# Mutating a minibinder against an M23 metallopeptidase

Target, an M23 family metallopeptidase from Arcanobacterium phocae: MRQVPIRHRYDWPTGQPVKVIQPFSVGKYNWLPGHRGVDLDITQGKPIYAPAAGTIIYSGVLNDRQVISILHDDGIRTTYEPVIPAVVKGQRVQPHEIIGTVDGTHCAPSSCLHWGAKQGKNHYLNPLFLLEGPIVLLK

Starting design, a 91-residue minibinder: DISLEEEADLAMDVAGGNTFWFFNALIKYGLKTGEEEKLLKLMKELAKYFAPPGKENRIKFFKELKEKAKKEGDIESYEIFKKAIKELENE

Backbone model:
């Protein structure tokens, strides 16, 4: 009767459930067109929250985009764009902690938040599945 | 400052299918940090994620990006894509 430890459920980075404007879409092969995260419907200026405990591994401008990235305690890395940061690299965050505010036009002409999730170097995950509760890994 | 590889990794997370933006961001960063040789090597490796298998497909892929850079007047990116194509042709 031994279970593999389960991952704590993530919360919405928008603070509440929101409409998904652009879904996760990763094809069978890396060279195929795809969307390596989801775009969430949220008004410019609204706060963004850490969905789970972790450490900020990036907070800054990447070319012309404002990006935050969190390495969570379960080994999942999440990425947020466009976000004016309220956090700095190396900072620990807890669930529900504000990490910044939405700024920019990722989904132009409307406002949105890109939310990505990755395990390891090339394994993109649909971040919405992280919201569905603990995963019990079978032997 | 983050490494060129870390920049590419973050850029891939947020590119949203905008391949030209991805390579343009990588090129700007690699030129800013003075790492052109490393940039070209990394670009050739990363093309495997954006083009079907085969050297000729990676060359075609960079030729398309080179022409987009030319149309937009992006001389720096144009020259870097040109170098990447030449290096692939010589392999």
């Amino acid at each position: 009767m031994r279970q593999v430890p389960i991952r704590h459920r993530y919360d919405w980075p928008t603070g509440q459930p929101v409409k998904v404007i652009q879904p996760f879409s990763v094809g069978k092969y890396n060279w195929l067109p795809g969307h390596r995260g989801v775009d969430l419907d949220i008004t410019q200026g609204k706060p963004i929250y850490a969905p789970a405990a972790g450490t900020i591994i990036y907070s800054g401008v990447l070319n012309d985009r404002q990006v935050i990235s969190i390495l969570h305690d379960d080994g999942i890395r999440t990425t947020y764009e466009p976000v004016i940061p309220a956090v700095v690299k190396g900072q620990r965050v807890q669930p529900h902690e504000i990490i910044g505010t939405v700024d920019g036009t990722h989904c132009a002409p409307s406002s949105c938040l890109h939310w990505g999730a990755k395990q390891g170097k090339n394994h993109y995950l649909n971040p919405l599945f992280l919201l569905e509760g603990p995963i019990v890994l079978l032997k | 400052d983050i490494s060129l590889e870390e920049e590419a990794d973050l850029a891939m997370d947020v590119a949203g299918g905008n391949t030209f933006w991805f390579f343009n961001a990588l090129i700007k960063y690699g030129l800013k940090t003075g790492e052109e040789e490393k940039l070209l090597k990394l670009m050739k490796e990363l093309a495997k994620y954006f083009a079907p298998p085969g050297k000729e497909n990676r060359i075609k892929f960079f030729k398309e990006l080179k022409e987009k850079a030319k149309k937009e007047g992006d001389i720096e990116s144009y020259e870097i894509f040109k170098k990447a194509i030449k290096e692939l042709e010589n392999e």

The site combined strands and loops. Binder helix 1 lay across the target's hydrophobic Tyr58, Leu62 and Val67 and reached its basic Arg77 and Lys118. Helix 2 met the target loop at Asn63 and Asp64, while helix 3 and the following loop met target Asn30, Trp31 and Asn122.

All structures and binding effects here were computed and would need confirming by experiment. In each round, a script mutated the best design so far, called the reference, which was replaced only when a variant came out ahead.

## Helix 1 and the basic patch

Round 1 combined M12Y and D13P, which appeared in the model to leave the binder worse at binding. The new Tyr12 hydrogen-bonded to target Arg36 and touched Tyr124. Binder Asp13, however, had formed salt bridges with target Arg77 and Lys118 and hydrogen bonds with Thr79 and Tyr124, all lost with proline. Removing that charge and putting a helix breaker in helix 1 probably outweighed any gain.

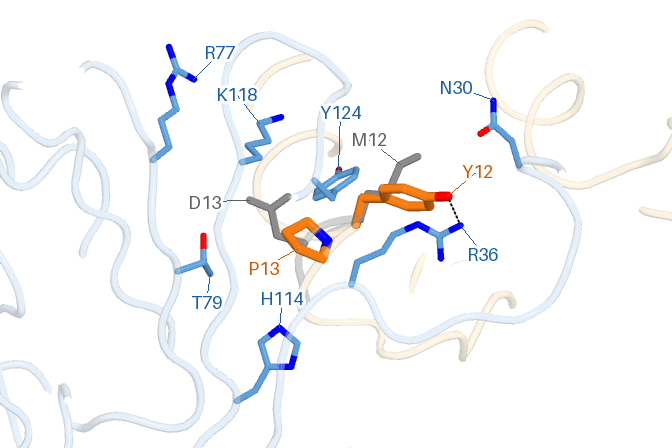
D13P and M12Y near target Arg36, Arg77, Lys118 and Tyr124, with old side chains gray, new ones orange and target residues blue. These views use one predicted model apiece and draw its polar contacts as dashes; the text counts only contacts that most of the models share.

Round 2 paired M12W with A51I, and the predicted hold on the target was looser than the reference's. Trp12 kept methionine's contact with target Arg36 and added Tyr124, while binder loop position 51 still only grazed target Trp31. Binder Leu10 lost target Leu62, so the extra bulk may have shifted helix 1.

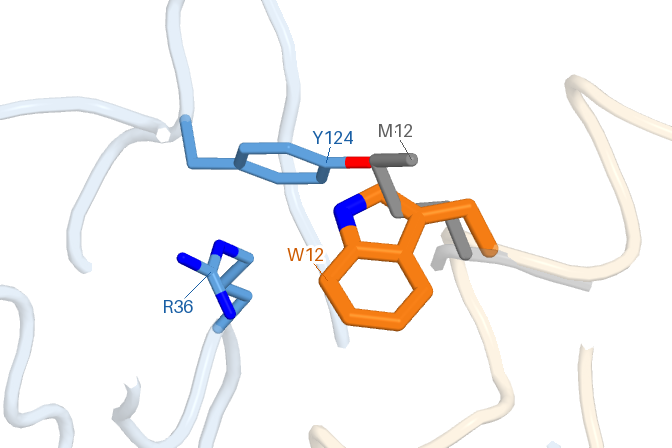
M12W beside target Arg36 and Tyr124.

In round 3, D13I with V14Y gave a far weaker predicted binder. No reliable placement emerged, so there were no new contacts to read. Isoleucine could not supply Asp13's salt bridges, and tyrosine may have been too large where binder Val14 had fitted against target Val67 and Glu81. Either could have been responsible.

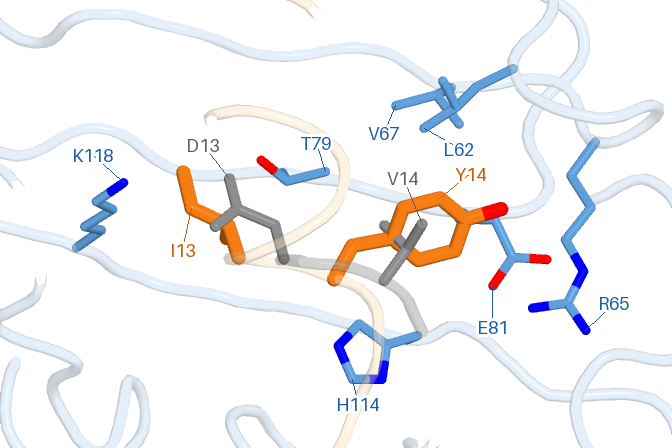
V14Y and D13I with target Arg65, Val67, Thr79, Glu81 and Lys118.

## Around target Asn30, Leu62 and Asn63

With Y49F, in round 4, the complex was predicted to form about as readily as before. At this helix 3 position, phenylalanine stayed against target Asn30 but lost tyrosine's contacts with Asn122 and its backbone hydrogen bond to Trp31. Those interactions apparently contributed little, and the starting design remained the reference.

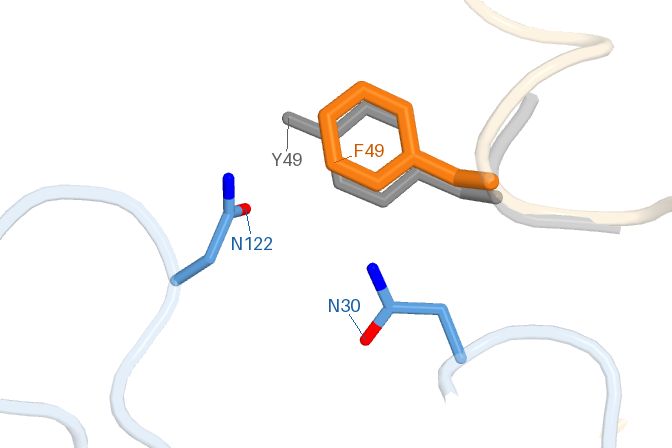
Y49F beside target Asn30 and Asn122.

Round 5 made L10I, which would be expected to test about level with the reference. Like leucine, the branched isoleucine in helix 1 rested against target Tyr58 and Leu62. Binder Ala11 and Trp21 gained contact with Leu62 while Met12 left target Arg36, with no evident net benefit, and the mutation was not kept.

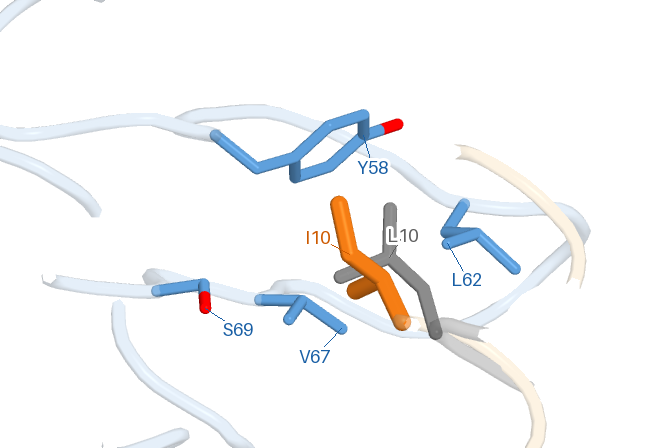
L10I among target Tyr58, Leu62, Val67 and Ser69.

Round 6 evaluated A25E, and this binder was predicted to bind more weakly. Alanine in helix 2 had simply touched target Asn63, whereas glutamate also hydrogen-bonded to its backbone and reached Leu62. Partly burying a charge beside a leucine may have cost more than that bond returned. Binder Met12 and Val14 also lost target Arg36 and Glu81, respectively.

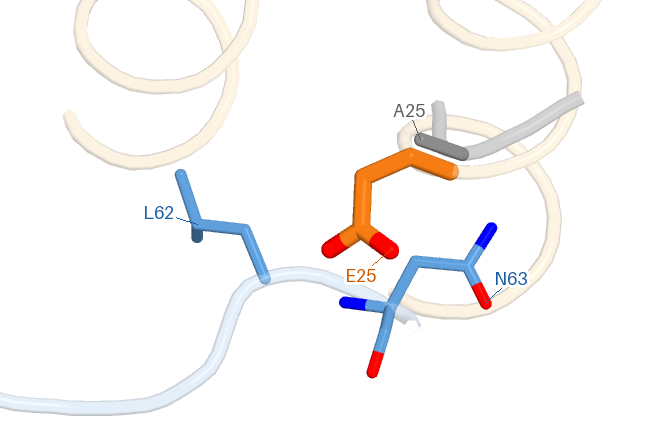
A25E beside target Leu62 and Asn63.

In round 7, E7Y together with L10I appeared to improve binding in the model. Glu7 in helix 1 had lain against target Leu62. Tyrosine offered that leucine an aromatic ring and added a hydrogen bond to the backbone of target Asn63, while Ile10 kept leucine's partners. Since L10I alone had been neutral, the gain probably came from Tyr7, alone or in concert with Ile10. Both mutations entered the reference.

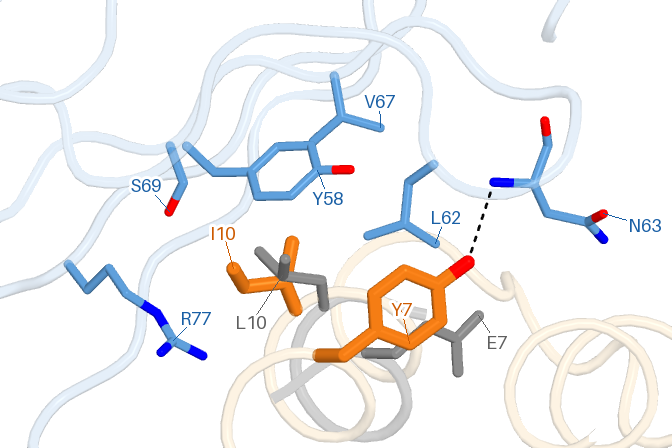
L10I and E7Y with target Tyr58, Leu62, Asn63 and Val67.

Round 8 brought Y7A and A11V, and the computed hold was far looser. Alanine lost both of Tyr7's interactions, although valine sat more closely against target Leu62 than Ala11 had. Binder Trp21 also left Leu62, and Asp9 lost its salt bridge to target Arg77. Losing the ring and crowding position 11 may both have hurt.

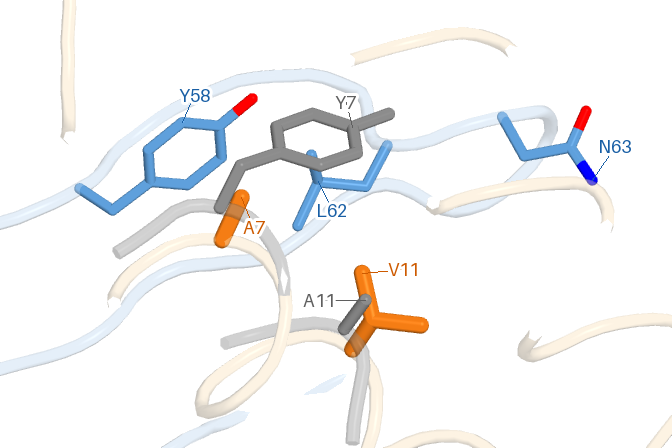
Y7A and A11V near target Tyr58, Leu62 and Asn63.

E6R, in round 9, gave a binder predicted to be about as effective as the reference, and it was not retained. Glu6 in helix 1 had only brushed target Ile57. Arginine brought a positive charge near target Arg77, while binder Ile2 gained contact with target Lys89. Any repulsion was apparently small or offset.

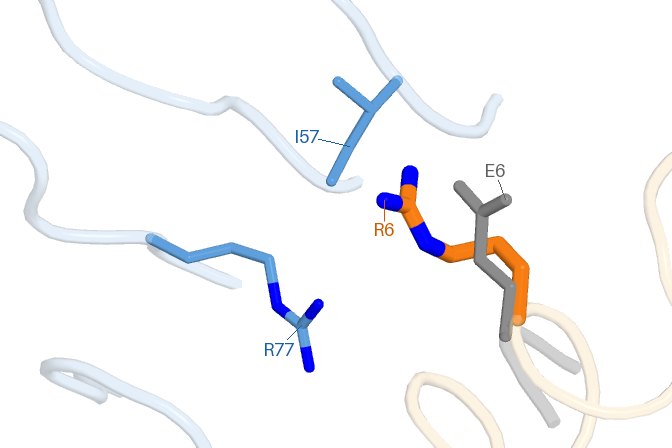
E6R near target Ile57 and Arg77.

## The binder's N terminus and target Tyr58

With I2Y and T19S, in round 10, the complex was predicted to form more readily. Ile2, in the N-terminal loop, had rested against target Tyr58. Tyrosine kept that contact, reached Lys89 and hydrogen-bonded to the backbone of Ser59. Target Lys89 also gained a backbone hydrogen bond with binder Asp1 and a salt bridge with binder Glu6. Position 19 in helix 2 made no lasting contact either way, so Tyr2 was the likelier cause, though it was not isolated. Both mutations were carried forward.

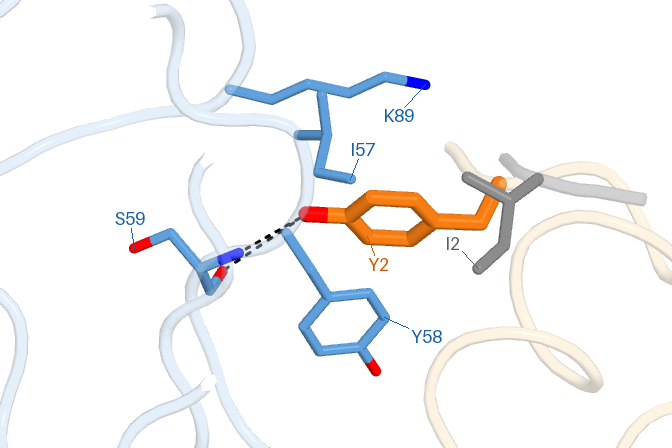
I2Y with target Ile57, Tyr58, Ser59 and Lys89.

Round 11 joined Y2L to F50W, a variant expected to fall behind the reference if tested. Leucine kept only target Tyr58, and the links from binder Asp1 and Glu6 to target Lys89 disappeared. Trp50 in helix 3 skimmed target Trp31, as phenylalanine had, and also Arg36. The lost contacts suggested a less secure N terminus.

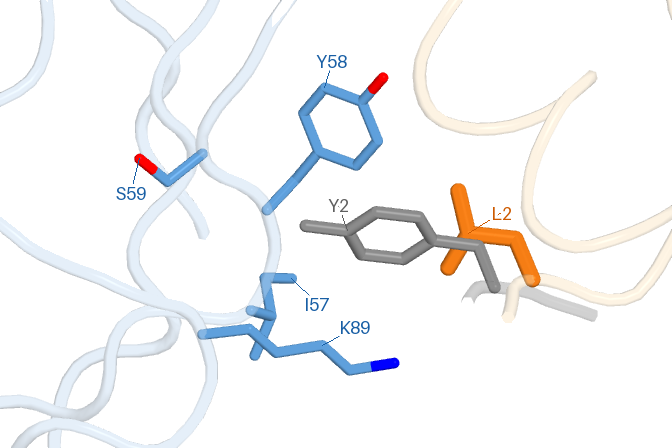
Y2L with target Ile57, Tyr58, Ser59 and Lys89.

Round 12 evaluated I10W, and predicted binding was far weaker. Tryptophan touched the same target residues as isoleucine: Ile57, Tyr58, Leu62, Ser69 and Arg77. Yet binder Tyr2 lost its hydrogen bond to target Ser59, and Asp1 and Glu6 let go of target Lys89. The large indole probably pried this end of the binder away.

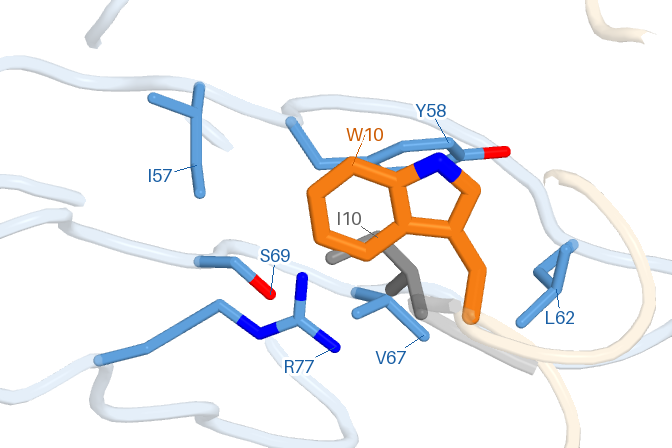
I10W among target Ile57, Tyr58, Leu62, Ser69 and Arg77.

In round 13, Y2L with Y7A appeared to leave the modelled binder worse at binding. Leu2 again kept only target Tyr58, and Ala7 made just slight contact with target Leu62. The hydrogen bonds to the target backbone at Ser59 and Asn63 were both gone. This fitted a role for the tyrosines without separating their contributions.

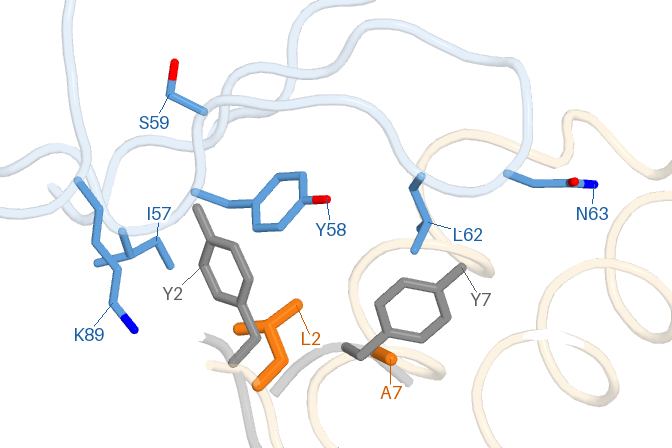
Y2L and Y7A with target Tyr58, Ser59, Leu62, Asn63 and Lys89.

## The Trp31 loop and the Tyr58–Lys89 side

After P52M, in round 14, the predicted hold was neither appreciably firmer nor looser, and the reference stood. Methionine in the loop after helix 3 lay against target Trp31, as proline had. The contact did not seem to require proline's rigid ring.

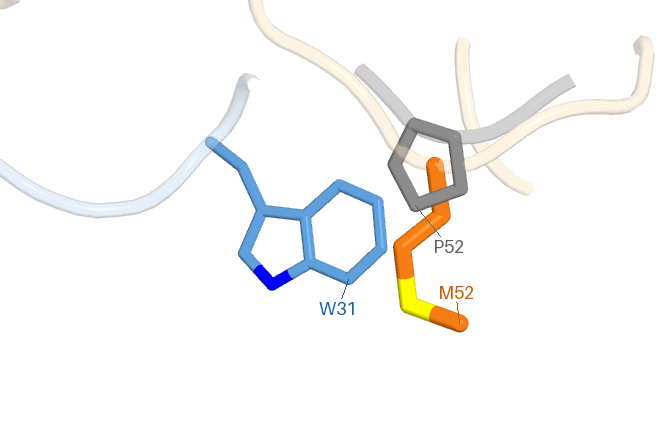
P52M beside target Trp31.

Round 15 made E6L, which gave a stronger predicted binder. Glu6 lost its salt bridge with target Lys89, leucine only grazed target Ile57, and binder Ile10 and Asp13 shed some packing. The contacts did not explain the gain, though leucine favors helices and an exposed salt bridge is often worth little. Leu6 joined the reference.

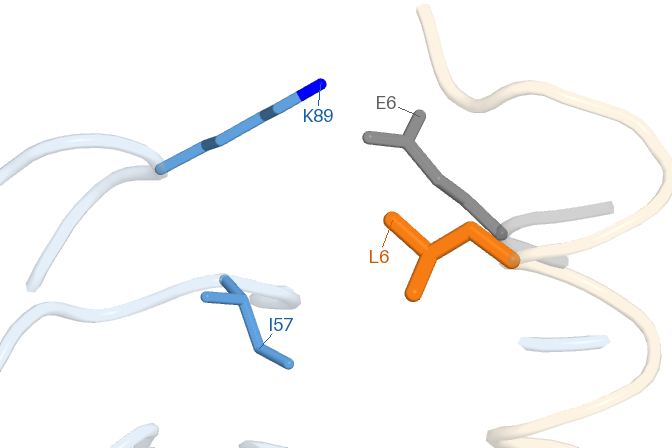
E6L near target Ile57 and Lys89.

With Y2H and A11S, in round 16, the complex was predicted to form far less readily. His2 still touched target Tyr58 and Lys89, but hydrogen-bonded to Lys89 instead of the Ser59 backbone. Binder Ala11 had by now settled against target Leu62, and the polar serine largely lost that contact. Both changes plausibly weakened the hydrophobic packing, in unknown proportions.

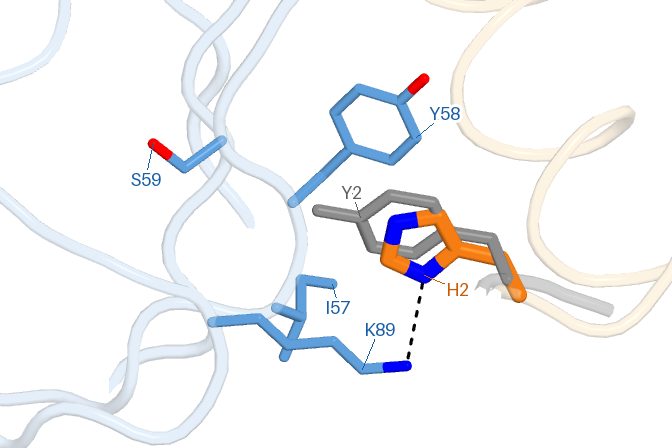
Y2H with target Ile57, Tyr58, Ser59 and Lys89.

Round 17 combined Y49V and P52D, which would be expected to test about level with the reference. Val49 kept target Asn30 but not Asn122, Asp52 scarcely reached target Trp31, and binder Pro53 lost Trp31 too. Neither mutation was kept, but the tolerance again suggested that this edge contributed little.

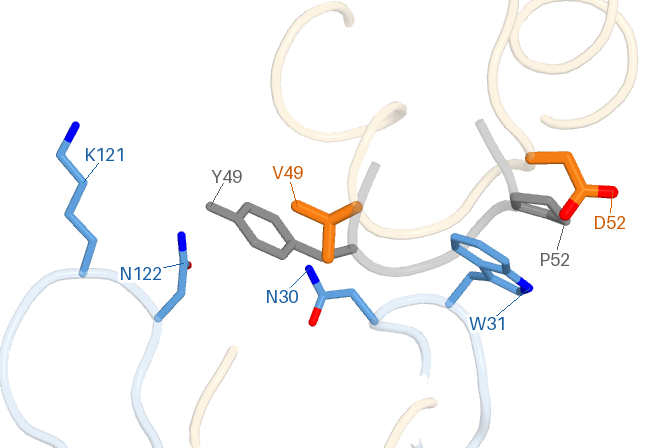
Y49V and P52D with target Asn30, Trp31, Lys121 and Asn122.

Round 18 evaluated the reversion I10L, and predicted binding was weaker. Leucine kept target Tyr58 but lost Leu62, as did binder Ala11, and the hydrogen bonds from binder Asp1 and Tyr2 disappeared. The two isomers had been equivalent in round 5, so isoleucine's shape apparently mattered only alongside the other retained mutations.

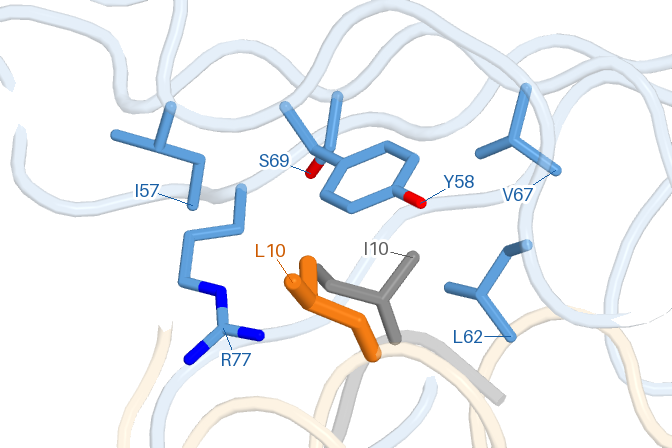
I10L among target Ile57, Tyr58, Leu62, Val67 and Ser69.

In round 19, Y2I with I10L appeared in the model to weaken binding. Leu10 held both target Tyr58 and Leu62 this time, but Ile2 lost target Lys89 and the bond to Ser59, and binder Ala11 again left Leu62. Since I10L alone had already been unfavorable, the cost of Y2I could not be read separately.

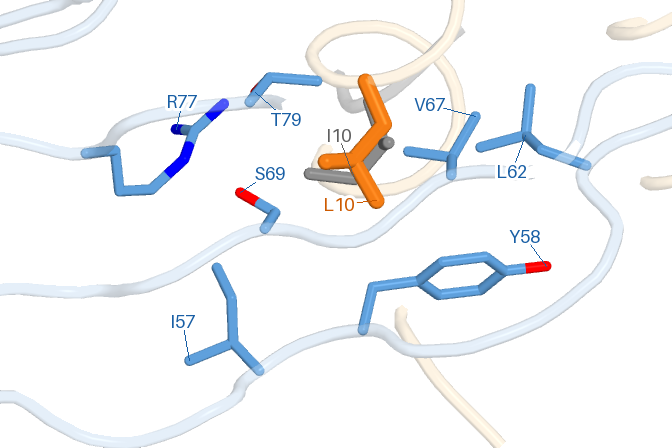
I10L with target Tyr58, Leu62, Val67, Ser69 and Arg77.

## What the target wants from a binder

The best design was the round 15 variant, carrying I2Y, E6L, E7Y, L10I and T19S. Its interface was confidently modelled, and its predicted binding was far better than the starting design's.

Final design: DYSLELYADIAMDVAGGNSFWFFNALIKYGLKTGEEEKLLKLMKELAKYFAPPGKENRIKFFKELKEKAKKEGDIESYEIFKKAIKELENE

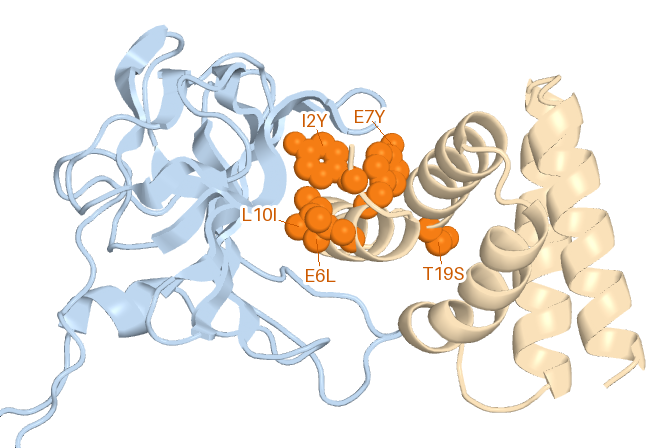
The whole final complex, with the target pale blue, the binder pale orange and side chains that differ from the start as orange spheres.

The predictions favored tyrosines at binder positions 2 and 7, covering target Tyr58 and Leu62 while hydrogen-bonding to the backbone at Ser59 and Asn63, although neither was changed alone. Beside them, they favored a compact hydrophobic residue at position 10, ultimately isoleucine, and leucine over glutamate at position 6. Binder Ala11, Val14 and Ala25 were best left small and nonpolar, as far as the variants showed.

The target's Arg77 and Lys118 appeared to call for acidic partners, supplied by binder Asp9 and Asp13. Binder Trp21 spanned target Leu62 to Arg65, but like Asp9 it was never mutated, so its importance was inferred only from contacts. Binder positions 49 and 52 tolerated quite different side chains.

The predictions argued against tryptophan at position 10 and glutamate at 25 and, on the evidence of paired mutations, against replacing Asp13, giving up either tyrosine or putting a large aromatic at 12 or 14.